Researcher: The target is 5-carboxymethyl-2-hydroxymuconate delta isomerase from Streptomyces.

Target sequence: MPHITVDCTAQVRDRLTRRAFTERLNALVVGAVDSAGTCKIFLRAATETFVVGGSGGGAFVHVDIGLLAGRTEEQKGRLSEAVLSLLDELLGADGGGEPVLSVEVRDLAPSYRLSRGGRRMSLPVPAGAVG

Starting nanobody, numbered sequentially along the chain: EVQLVESGGGLVQPGGSLRLSCAASDYTSSTNLMGWYRQAPGKGREFVAAISRGGTPVYADSVKGRFTISRDNSKNTVYLQMNSLRAEDTAVYYCAAHDFGPPPRDYWGQGTQVTVSS

Modeller: All structures and outcomes here are computed predictions, untested by experiment.

Researcher: Is the binder improved by changing its serine 52 to asparagine and threonine 56 to leucine?

Modeller: It appears so: predicted binding improves, and this becomes the working design. Both positions lie in the CDR2 loop and keep their contact with the target's Val30. Ser52 hydrogen-bonds to target Asp34, whereas Asn52 bonds to the backbone of Val30 and Ser35. The larger, nonpolar Leu56 also reaches the target loop at Ala36, Gly37 and Thr38. Elsewhere, binder Leu33 loses target Leu28, and binder Asp61 loses a backbone hydrogen bond to Glu23. Either change could account for the net gain.

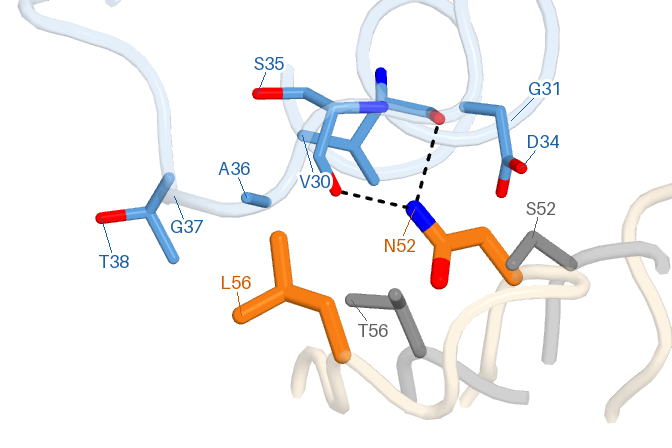
Serine 52 to asparagine and threonine 56 to leucine, with old side chains gray, new ones orange, and target residues including Val30 and Asp34 to Thr38 blue. Dashes in these pictures mark polar contacts in a single prediction; the text goes by what most predictions agree on, which may be fewer bonds.

Researcher: Should threonine 31 to leucine with arginine 53 to lysine be adopted or avoided?

Modeller: Avoided, as predicted binding drops sharply. Position 31, in CDR1, has no lasting target contact with either side chain. In CDR2, Arg53 only grazes target Asp34, while Lys53 makes a backbone hydrogen bond to it, and binder Leu33 regains Leu28. These contacts don't explain the loss.

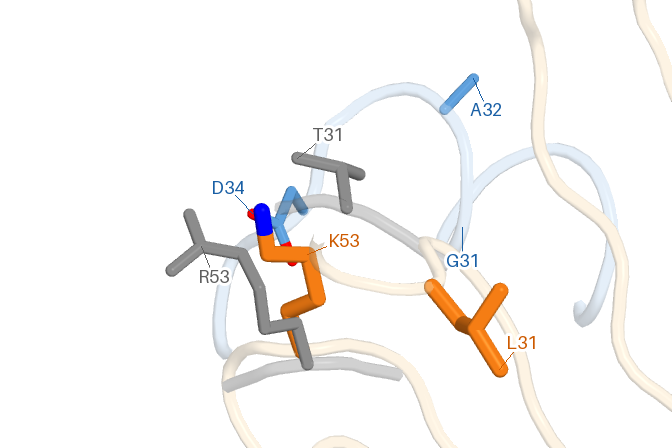
Threonine 31 to leucine and arginine 53 to lysine, with target Gly31, Ala32 and Asp34.

Researcher: If we change valine 58 to threonine, does the binder hold on any differently?

Modeller: Yes, it is predicted to hold on better, and the change is kept. Both side chains rest against Glu23, Asn26 and Ala27 on a target helix. Threonine has nearly valine's shape, with a hydroxyl replacing a methyl, and adds a hydrogen bond to Asn26. That probably suits this partly polar patch, though the binder's framework Tyr37 also gains a hydrogen bond to target Arg24.

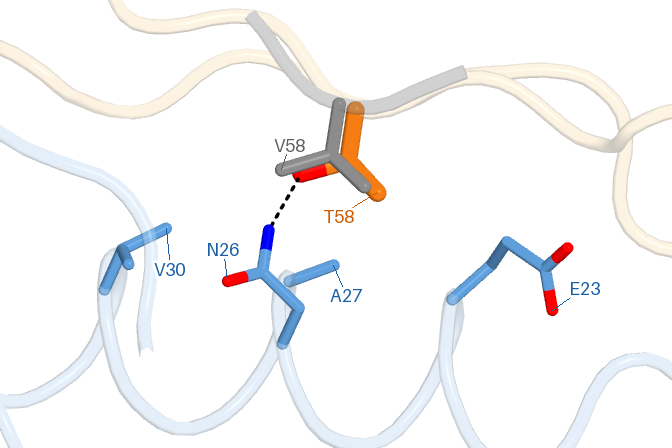
Valine 58 to threonine, with target Glu23, Asn26, Ala27 and Val30.

Researcher: Does arginine 53 to leucine favour or disfavour binding?

Modeller: It strongly disfavours predicted binding. In the current working design, Arg53 forms a salt bridge with target Asp34; with leucine, the binder cannot be placed reliably. A purely hydrocarbon side chain may suit this polar edge poorly, but the salt bridge is absent from the previous working design, so charge need not be the reason.

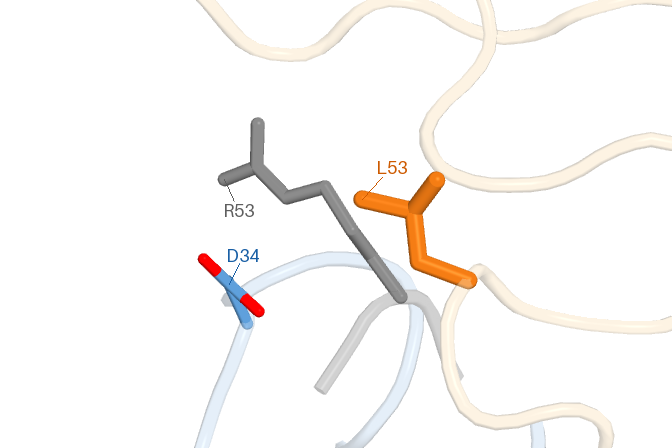
Arginine 53 to leucine, with target Asp34.

Researcher: Consider leucine 33 to isoleucine with phenylalanine 100 to glutamine. Does that raise, lower or preserve binding?

Modeller: It greatly lowers modelled binding. Leu33 in CDR1 lies against target Ala27 and Gly31. Phe100 in CDR3 covers Leu28, Gly31 and Ala32, with a backbone hydrogen bond to Arg78. The variant has no dependable bound arrangement. Polar glutamine plausibly covers that nonpolar surface badly, but isoleucine's different branching could also contribute.

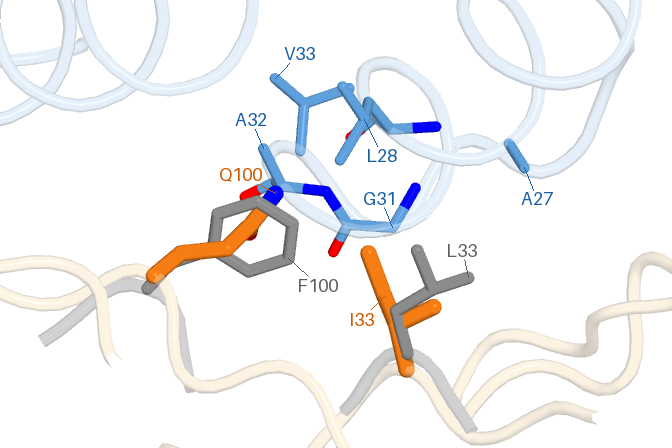
Leucine 33 to isoleucine and phenylalanine 100 to glutamine, overlaid on the earlier pose, with target Ala27, Leu28, Gly31 and Ala32.

Researcher: Is the binder improved by threonine 58 to tryptophan?

Modeller: It appears not; predicted binding is far worse. Thr58 fits against target Glu23, Asn26 and Ala27, while the tryptophan variant finds no convincing placement. The bulky ring probably cannot fit so close to the helix, and the hydroxyl suited to Asn26 is gone.

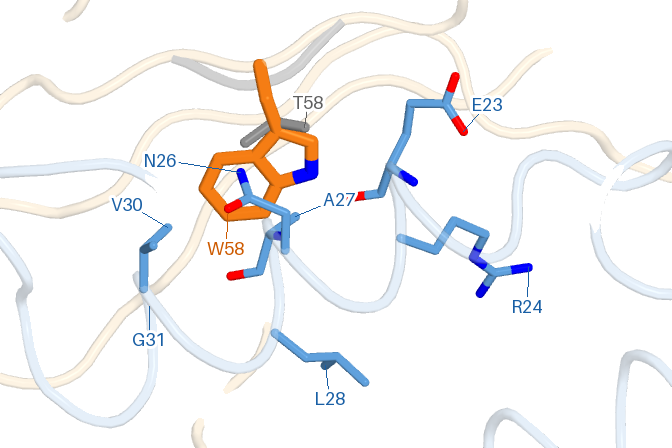
Threonine 58 to tryptophan, overlaid on the earlier pose, with target residues including Glu23, Asn26 and Ala27.

Researcher: Should we adopt or avoid asparagine 52 to aspartate with phenylalanine 100 to tyrosine?

Modeller: Avoid the pair: expected binding falls steeply, and the binder's position becomes uncertain. Asn52 bonds to the target backbone at Val30 and Ser35, and aspartate lacks its hydrogen-donating amide while bringing negative charge near Asp34. Tyrosine adds a hydroxyl where Phe100 meets the nonpolar Leu28, Gly31 and Ala32. Either could be responsible.

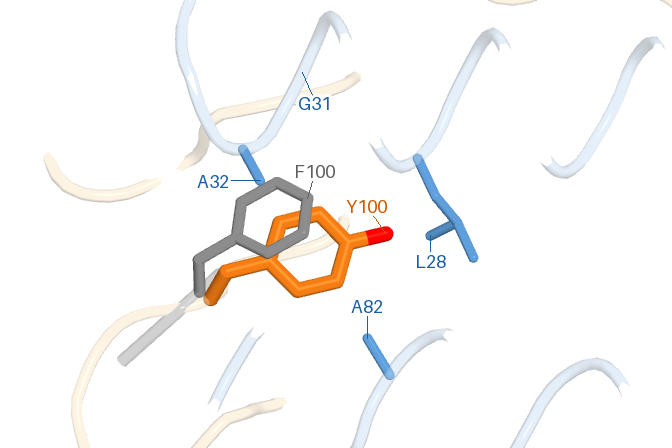
Phenylalanine 100 to tyrosine, overlaid on the earlier pose, with target Leu28, Gly31, Ala32 and Ala82.

Researcher: With aspartate 106 to tryptophan, does the binder's hold change?

Modeller: Yes, its predicted hold improves, and Trp106 joins the working design. Asp106, in CDR3, has no stable target contact, and tryptophan only brushes target Leu28. However, binder His98 now rests on Leu28, and Leu56 regains contact with target Ala36. The benefit may be indirect, with the large ring helping to settle CDR3.

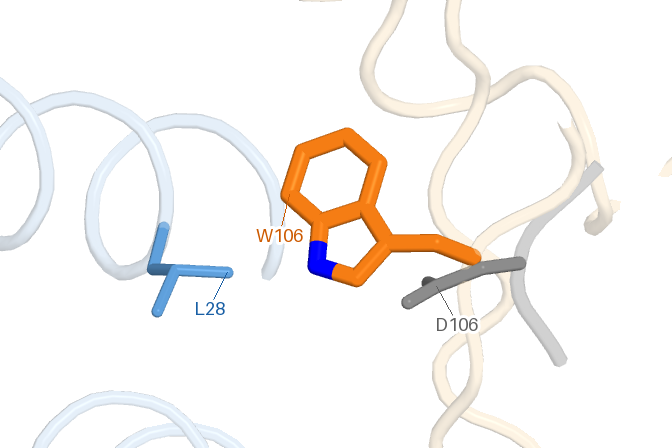
Aspartate 106 to tryptophan, with target Leu28.

Researcher: Does proline 102 to leucine favour or disfavour binding?

Modeller: It is predicted to do neither, so proline stays. Pro102, in CDR3, leans on target Arg78. Leucine keeps that contact and reaches Glu81, but binder Pro104 loses Arg78, so gain and loss may cancel.

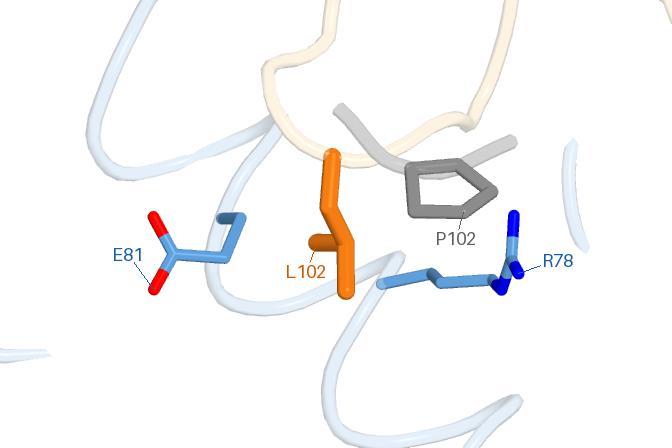
Proline 102 to leucine, with target Arg78 and Glu81.

Researcher: Consider tyrosine 59 to glutamine. Does it raise, lower or preserve binding?

Modeller: It preserves computed binding, and the working design is unchanged. Either residue at this CDR2 position only skims target Glu23, suggesting that the ring contributes little to the interface.

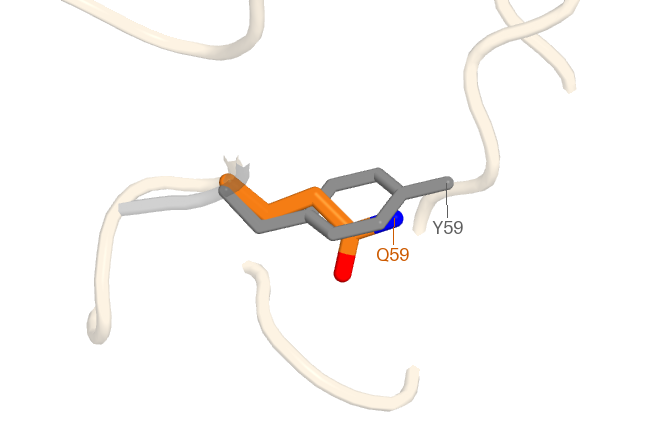
Tyrosine 59 to glutamine, with no target residue close enough to draw.

Researcher: Is the binder improved by threonine 58 to valine?

Modeller: It appears not; predicted binding becomes much worse. Restoring valine loses the hydrogen bond to target Asn26 and the packing against Asn26 and Ala27. Val58 sits against Glu23 and Arg24, and the binder's framework Phe47 loses target Ala20. Together with round three, this suggests that the hydroxyl helps align the binder along the helix.

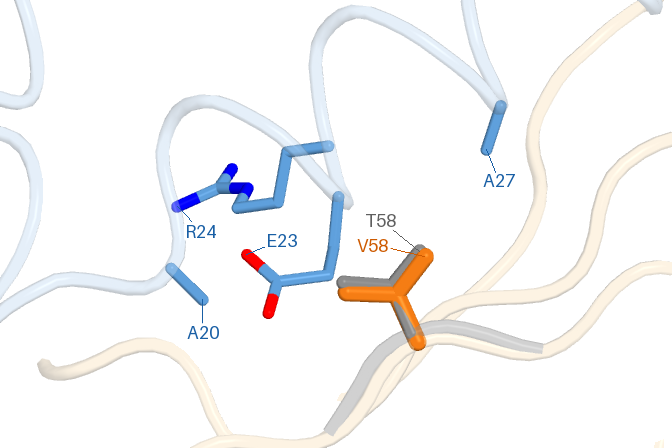
Threonine 58 to valine, with the old binder overlaid on the new pose beside target Ala20, Glu23, Arg24 and Ala27.

Researcher: Should phenylalanine 100 to proline with proline 102 to aspartate be adopted or avoided?

Modeller: Avoided, given a large fall in modelled binding. Phe100 now covers target Leu28, Gly31, Ala32 and Ala82, and Pro102 meets Arg78, but the variant has no trustworthy placement. Losing the aromatic ring or moving the rigid proline within CDR3 could be the cause. Any attraction between aspartate and Arg78 seems insufficient to compensate.

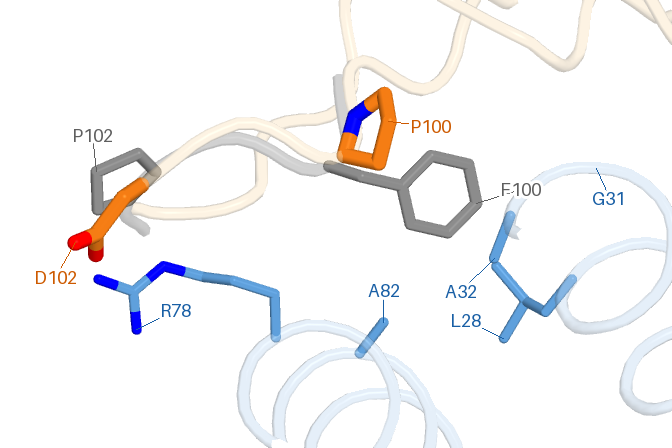
Phenylalanine 100 to proline and proline 102 to aspartate, overlaid on the earlier pose, with target Leu28, Gly31, Ala32, Arg78 and Ala82.

Researcher: If we change arginine 53 to tyrosine, does the binder hold on differently?

Modeller: Not really; the predicted hold is about the same, and arginine stays. Arg53 now makes only glancing contact with target Asp34, while Tyr53 forms a backbone hydrogen bond to it. Positive charge therefore looks dispensable. Tyrosine's polar tip may distinguish it from leucine, though the contacts don't establish that.

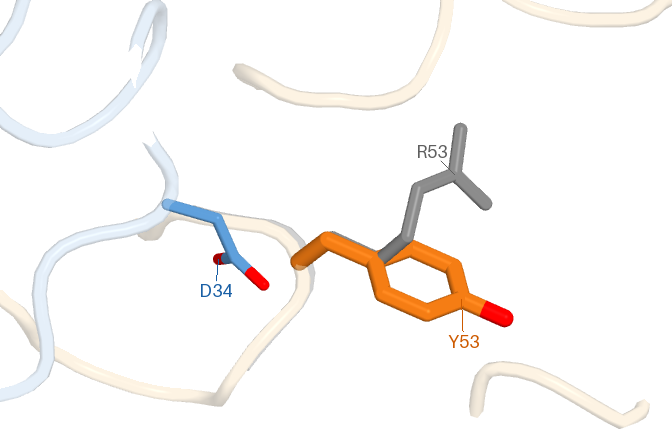
Arginine 53 to tyrosine, with target Asp34.

Researcher: Do alanine 50 to glycine and tyrosine 59 to leucine together favour or disfavour binding?

Modeller: Neither, by prediction, and they are not kept. In CDR2, glycine loses alanine's faint touch on target Ala27, while position 59 still just skims Glu23. Binder Arg53 and Asp61 gain backbone hydrogen bonds to Asp34 and Glu23 respectively, and Phe47 loses Ala20. These shifts seem to balance.

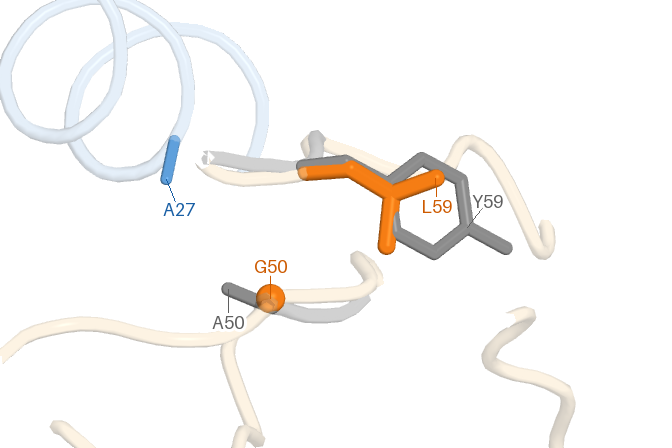
Alanine 50 to glycine and tyrosine 59 to leucine, with target Ala27.

Researcher: Consider proline 102 to tyrosine. Does it raise, lower or preserve binding?

Modeller: It preserves predicted binding, so proline remains. Where proline meets only target Arg78, tyrosine lies against Gly77, Arg78 and Glu81 and hydrogen-bonds to the backbone of Glu74 and Arg78. Binder Arg53 also gains a backbone bond to Asp34. Yet binder Pro104 loses Arg78 and Phe47 loses Ala20. As with leucine, a longer reach may come at the expense of other contacts.

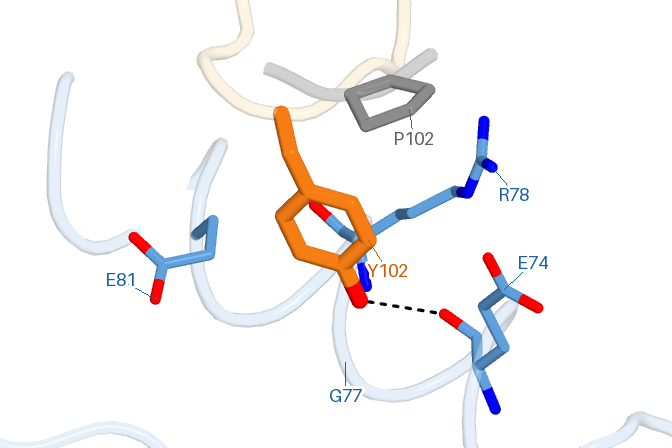
Proline 102 to tyrosine, with target Glu74, Gly77, Arg78 and Glu81.

Researcher: Which design is best overall?

Modeller: The one combining serine 52 to asparagine, threonine 56 to leucine, valine 58 to threonine and aspartate 106 to tryptophan. It is predicted to bind far better than the start, with a confidently modelled interface.

Final sequence: EVQLVESGGGLVQPGGSLRLSCAASDYTSSTNLMGWYRQAPGKGREFVAAINRGGLPTYADSVKGRFTISRDNSKNTVYLQMNSLRAEDTAVYYCAAHDFGPPPRWYWGQGTQVTVSS

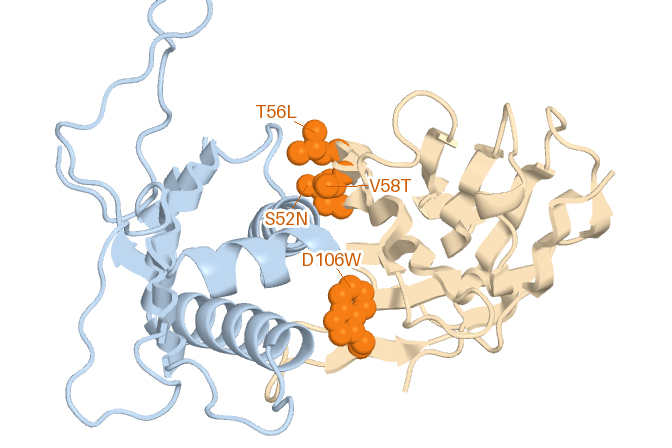
The final complex, with the target pale blue, the binder pale orange and side chains that differ from the start as orange spheres.

Researcher: What does this target want from a binder?

Modeller: The predictions favour covering the target helix from Glu23 to Ala32. Binder Leu33, His98 and Phe100 cover its nonpolar stretch, aromatic Tyr37 and Phe47 meet Arg24, and a small hydroxyl-bearing residue, Thr58, bonds to Asn26. At the adjoining target loop, they favour an amide at binder position 52 paired with leucine at 56, while Gly54 makes a backbone bond to Asp34. Tryptophan is preferred to aspartate at 106, perhaps indirectly. Pro102 and Pro104 meet the helix carrying Arg78, where larger residues at 102 bring no clear gain. Position 59 is tolerant, and 53 accepts arginine or tyrosine.

The predictions argue against valine or tryptophan at 58, leucine at 53, and Leu31 paired with Lys53. They also favour keeping Phe100, although every unfavourable replacement comes with another change, so its own contribution remains an inference.